Changing a minibinder against an Lrp/AsnC ligand binding domain

The target is an Lrp/AsnC ligand binding domain-containing protein from a Candidatus Bathyarchaeota archaeon.

Target sequence: MTKESNPHAFIMISCDPGTNEGLLNALWEVPEVIEAYAVYGIYDQMARVKTGTMAEFRELNARIRRLPNVRSTITMFID

Starting binder: HRLALRSRPLRIKLRGGEVPVRVRPLDGDPDTIVVTIPGVSTIVVEVDGDDDDDDDAELVEAIRTALEILLDFLARR

Folding the sequences together gives this model.
Amino acid sequence: MTKESNPHAFIMISCDPGTNEGLLNALWEVPEVIEAYAVYGIYDQMARVKTGTMAEFRELNARIRRLPNVRSTITMFID
Amino acid sequence: HRLALRSRPLRIKLRGGEVPVRVRPLDGDPDTIVVTIPGVSTIVVEVDGDDDDDDDAELVEAIRTALEILLDFLARR
Repeated sequence: MTKESNPHAFIMISCDPGTNEGLLNALWEVPEVIEAYAVYGIYDQMARVKTGTMAEFRELNARIRRLPNVRSTITMFID
Repeated sequence: HRLALRSRPLRIKLRGGEVPVRVRPLDGDPDTIVVTIPGVSTIVVEVDGDDDDDDDAELVEAIRTALEILLDFLARR
């Protein structure tokens, strides 16, 4: 059984070439993002996030996917 | 999403071997898939757009790549 009041999640983000720094700056302004940094591979950035509920997480993920230059995301929960 | 409707686990090939993952839809959100690795972790995957997509192989590869990145990250902490 997962503790839902304080989930930890990682969001892997792929963005358009040349836009990594702008996206990283935008991520730092999102209150739920605890840390963000560049990764290698087919994703460009990883953000660790904290939300209170799964519904709040769904809204956060949708908001991140709508940031400029975001091409795709994949989210992983750590249990 | 069709992967979310599977009753059998997907098998994801990682550098350490294949792992079974179970895929199910998030309650009330057809755009979000919850991926569970038995005995390890639960992973939530949001798919793009419609429930009528999508190359299953592309989704499997995205899951595999994200798992490898996450596991590498956790091993370094």

All structures and binding effects here are computed, not measured.

How does V40I/S41A/V44L alter the starting binder's interaction with the target?

Prediction: It is greatly enhanced, making this the running best. All three changes lie in the binder's fourth strand. Ile40 gains backbone hydrogen bonds to target Asp79, while Ala41 gives up serine's bond to that residue. Leu44, like valine, pairs with the backbone of target Thr75 and rests on Phe77. Better anchoring of the strand may explain the gain, though no change is isolated.

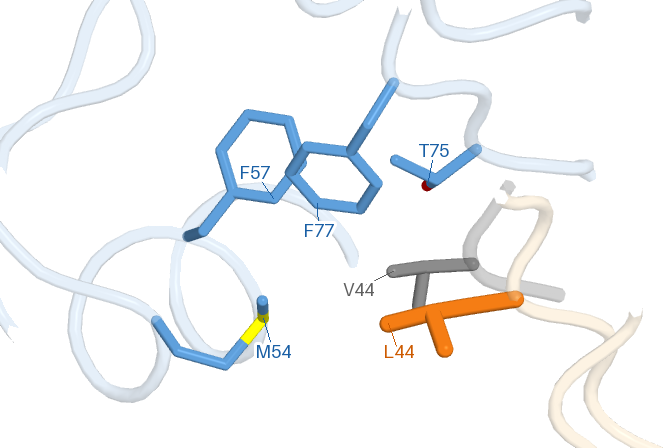
V44L near target Thr75 and Phe77, with the old side chain gray, the new one orange and target residues blue. Each close-up shows one of several predicted models, with close polar atoms joined by dashes; some don't hold up in repeat predictions, and the text doesn't count them.

Is I43F/L44I/L74I worth pursuing?

Prediction: No, it binds worse than the running best. Phe43 keeps the contact with target Met76, but Ile44 loses its backbone bond to Thr75, and Ile74, in the binder's helix, no longer reaches Phe10. Both losses plausibly loosen the fit.

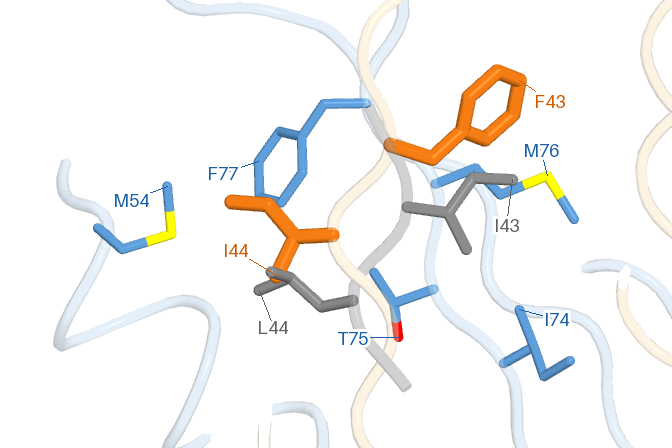
L44I and I43F near target Met54, Met76 and Phe77.

D72G/L74F: gain, loss or wash?

Prediction: A large loss. Helix position 72 has no steady target contact either way. Phe74 adds target His8 to leucine's contacts, but binder Ile40 loses a bond to Asp79. Glycine may destabilize the helix, or the ring may crowd the interface.

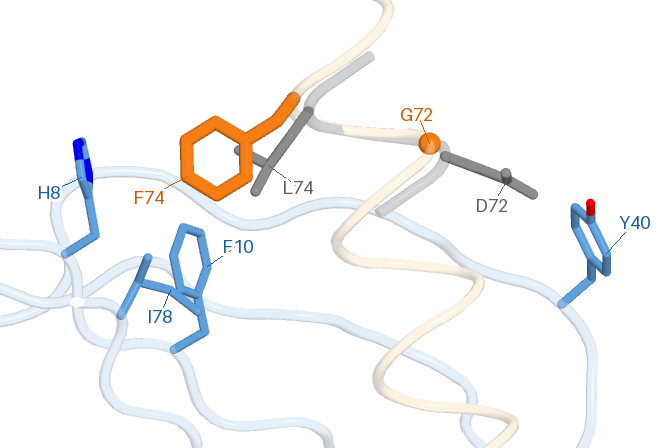
L74F and D72G with target His8, Phe10 and Ile78.

Would I43L/E46P/L70Y be a stronger or weaker candidate?

Prediction: Stronger, and it becomes the running best. On the strand, Leu43 adds target Ile74 to its Met76 contact, while Pro46 gives up glutamate's salt bridge to Arg65 and hydrogen bond to Asn61. On the helix, Tyr70 meets target Phe10, Met76 and Ile78, as leucine did. Its ring may fill this hydrophobic patch more fully.

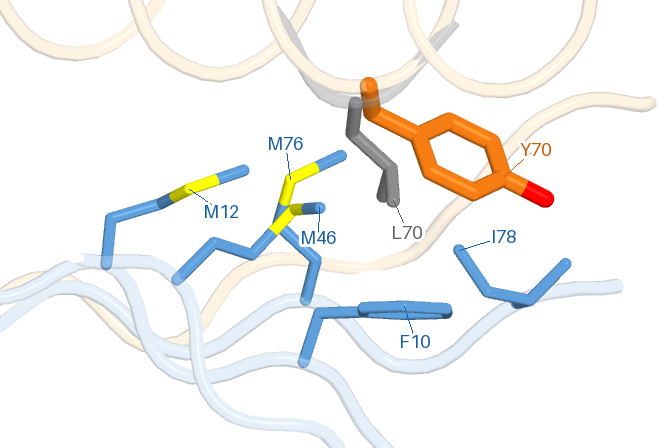
L70Y beside target Phe10, Met76 and Ile78.

What does V45I/I69L/F73W do to the interaction?

Prediction: It enhances it, giving a new running best. Ile45 keeps the strand against target Ile74. On the helix, Leu69 trades target Met12 for Met46 while retaining Val39 and Tyr43. Trp73 stays on target Phe10, exchanges Tyr37 and Met46 for His8 and Arg48, and hydrogen bonds to Glu35. An indole offers both a broad surface and a donor, which likely suits this partly polar spot.

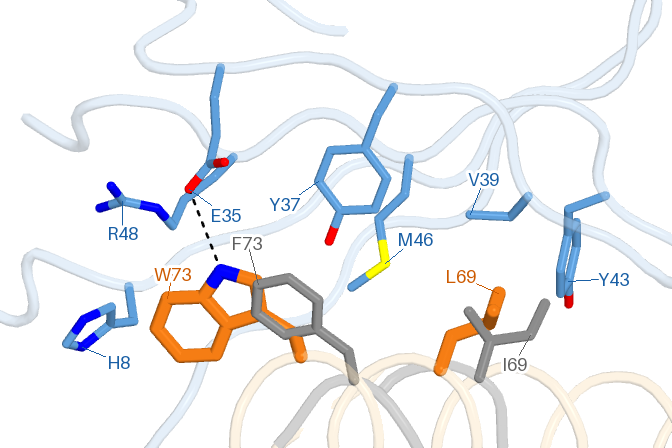
I69L and F73W near target Glu35, Val39, Met46 and Arg48.

Does A62Q/L69V/R77W merit pursuing?

Prediction: No, it binds worse. Gln62 adds packing against target Ile42 and Tyr43, but the shorter Val69 leaves Tyr43 for Met12. Trp77, at the binder's tail, only grazes target Glu35. The poorer reach at 69 may outweigh the added packing.

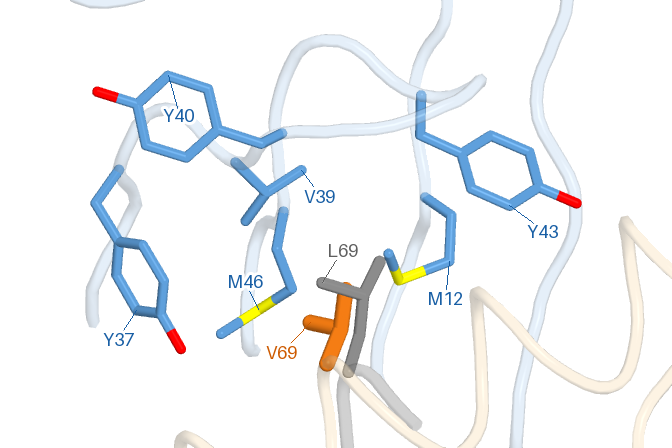
L69V among target Met12, Val39, Tyr43 and Met46.

Is E61A/A62V a gain, a loss or a wash?

Prediction: A wash, so the running best stays. Helix position 61 only brushes target Ile42 with either side chain. Val62 leans on target Tyr43 but loses alanine's backbone bond to it, and binder Thr65 and Leu69 slip off that ring. New helix contacts with target Met12 may compensate.

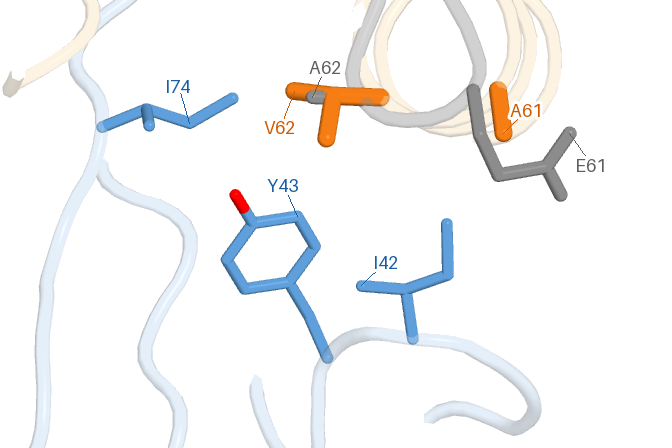
A62V and E61A near target Ile42 and Tyr43.

Does L44Y/L69R/W73Y make a stronger or weaker candidate?

Prediction: Far weaker, it seems. The model cannot place this binder reliably, so its contacts are unknown. Arg69 would bring a charge to hydrophobic target Val39 and Met46, a plausible cause, but the strand's Leu44 and the helix's Trp73 are replaced too.

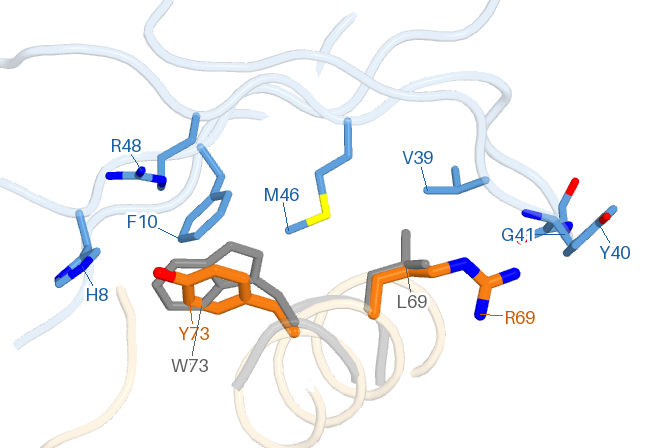
W73Y and L69R laid onto the earlier design's pose, near target Phe10, Val39 and Met46.

How does I40V/L69I/Y70L affect the interaction?

Prediction: It is diminished. Each change restores a starting residue. Val40 keeps only part of the bonding to target Asp79, Ile69 leaves Tyr43 for Met12, and Leu70 touches the same residues as tyrosine. Valine and isoleucine at 69 both branch near the backbone and both miss Tyr43 in these variants, suggesting that leucine's shape fits better.

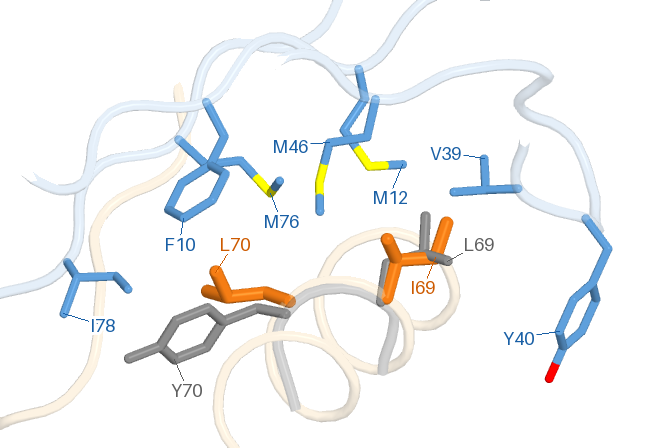
L69I and Y70L near target Phe10, Met12, Met46 and Met76.

Is L44H/I45M/P46I worth taking further?

Prediction: No, it binds far worse. The binder shifts, and His44 pairs with the backbone of target Phe77 instead of Thr75. Met45 packs on target Ile74 and Thr75, while Ile46 bonds to Thr75 and reaches Met54, Phe57 and Arg58. Binder Ile40 loses its hold on Asp79, so the extra packing apparently cannot pay for the slipped strand.

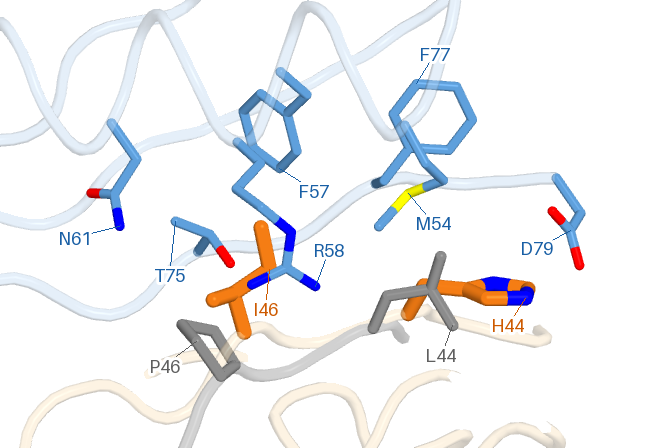
P46I and L44H near target Met54, Thr75 and Phe77, with the old binder laid onto the new pose.

Gain, loss or wash for L43Y/L44R/L69H?

Prediction: Loss. Arg44 forms salt bridges with target Glu4 and Asp79, but its backbone also moves to Phe77, and binder Ile40 lets go of Asp79. Tyr43 of the binder spreads from target Met76 onto Phe10 and Ile78, while His69 leaves target Val39 and Tyr43 for Tyr37. Again, the altered strand pairing may be the cost.

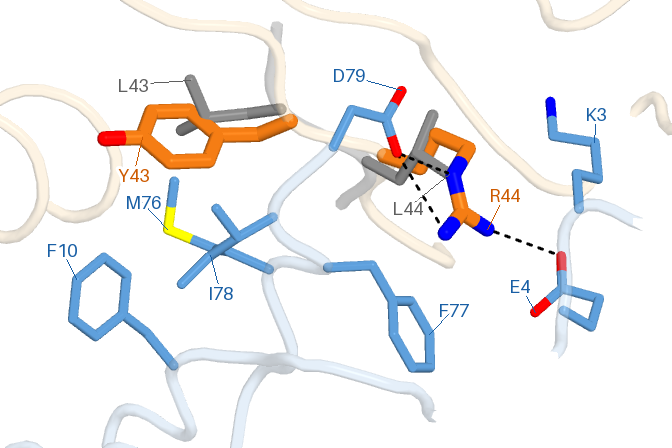
L44R and L43Y near target Glu4, Met76 and Asp79, with the old binder laid onto the new pose.

Would L44E/P46L/L67S be stronger or weaker?

Prediction: Much weaker, it seems. Glu44 makes a salt bridge with target Lys3 and pairs with Phe77, leaving Thr75 to Leu46. Ser67, in the helix, loses a faint contact with target Met76. Binder Ile40 again releases Asp79. Both charges tried at 44 find partners, yet neither appears to make up for the shift.

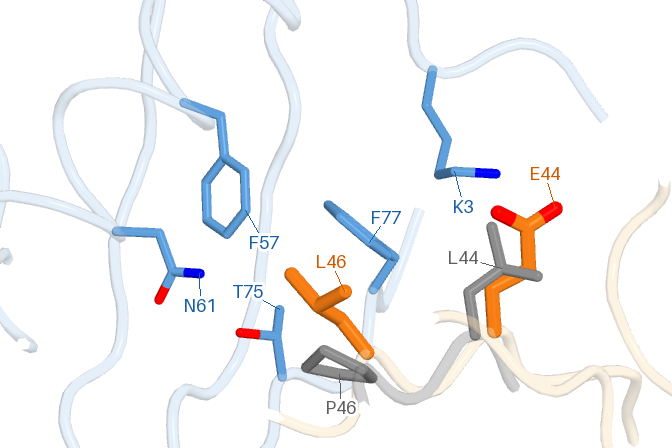
L44E and P46L near target Lys3, Thr75 and Phe77, with the old binder laid onto the new pose.

How does A41H/A66V change the interaction?

Prediction: It is sharply diminished. Ala41 sat against target Met76 and Ile78, whereas histidine only skims Ile78 and Asp79. Val66 presses on target Met12 and Met76, which alanine hardly reached. The binder shifts and loses Ile40's bonds to Asp79, suggesting that at least one of these positions lacks room for a larger side chain.

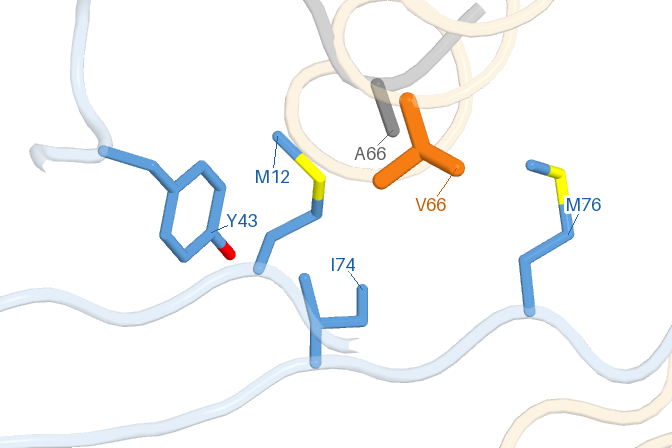
A66V near target Met12, Tyr43 and Met76.

Is R22H/A62K worth pursuing?

Prediction: Yes, it binds better and becomes the running best. Position 22, in the second strand, has no steady target contact before or after. Lys62 keeps the backbone bond to target Tyr43 and adds packing on Ile42 and Ile74, probably through its long hydrocarbon stem. Glutamine also added packing here, but missed Ile74 and came with other changes.

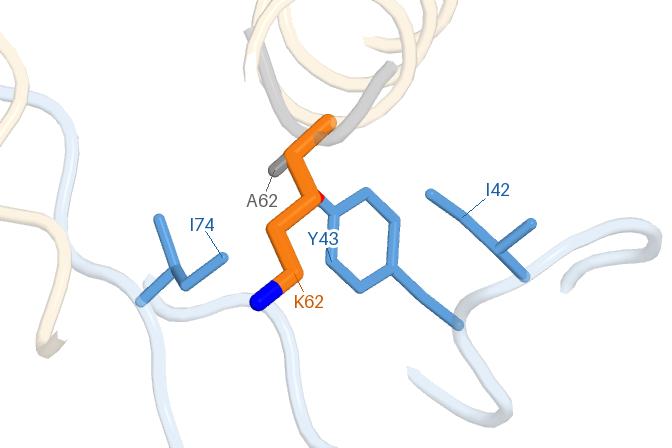
A62K beside target Ile42, Tyr43 and Ile74.

V21A/G28D/I37V: gain, loss or wash?

Prediction: Wash, and the running best is kept. Strand position 21 and loop position 28 make no steady target contact, and position 37, in the third strand, only grazes target Asp79 either way. Their remoteness probably explains the result.

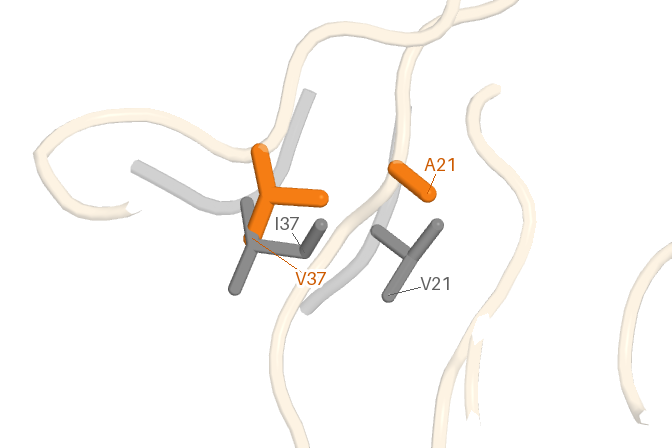
I37V and V21A, with no target residue close enough to draw.

Is L3E/E61A/T65A a stronger or weaker candidate?

Prediction: Weaker, it seems. Loop position 3 has no steady target contact, and 61 remains marginal. Ala65 still touches target Ile42 and Tyr43, as threonine did, though binder Leu69 loses Tyr43. The smaller side chain may cover this patch less well, but the contacts do not settle the cause.

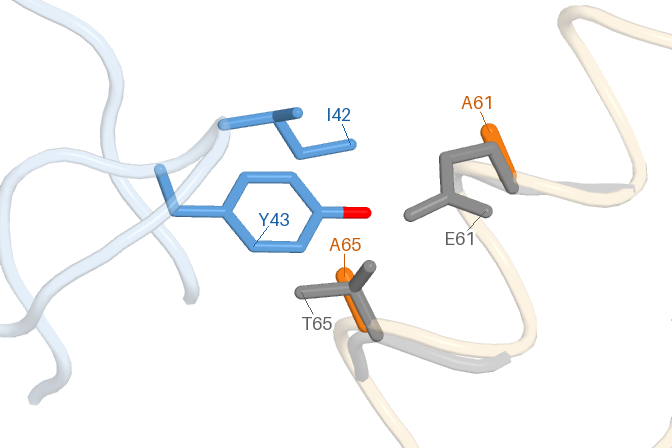
T65A and E61A near target Ile42 and Tyr43.

The best design overall, predicted to bind far better than the start, combines V40I/S41A/V44L, I43L/E46P/L70Y, V45I/I69L/F73W and R22H/A62K.

Its sequence: HRLALRSRPLRIKLRGGEVPVHVRPLDGDPDTIVVTIPGIATLLIPVDGDDDDDDDAELVEKIRTALELYLDWLARR

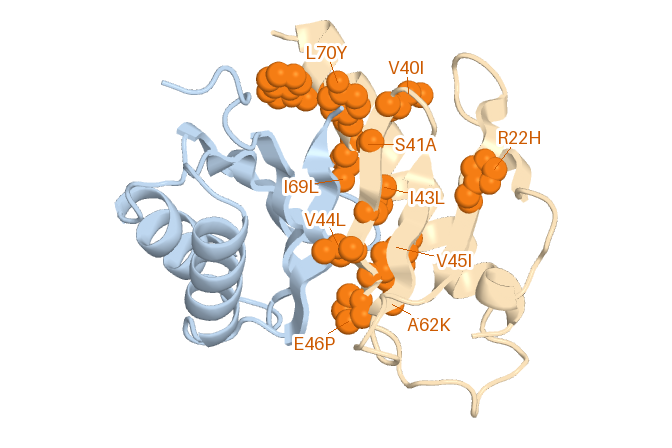
The final complex, with the target pale blue, the binder pale orange and side chains that differ from the start as orange spheres.

The predictions favor a binder strand whose backbone pairs position 40 with target Asp79, 42 with Phe77 and 44 with Thr75. Its preferred side chains are nonpolar: isoleucine at 40 and 45, a small alanine at 41, leucine at 43 and 44, and proline at 46.

On the helix, they favor lysine at 62 and threonine at 65 against target Ile42, alanine at 66, and leucine at 69 against Val39, Tyr43 and Met46. Tyrosine at 70 covers target Phe10, Met76 and Ile78, and tryptophan at 73 combines packing with a hydrogen bond to Glu35.

They disfavor polar or charged residues at 44 and 69, enlarging 41 and 66 together, and new contacts that come with a slipped strand. Because every variant combines changes, these preferences for individual positions remain inferences.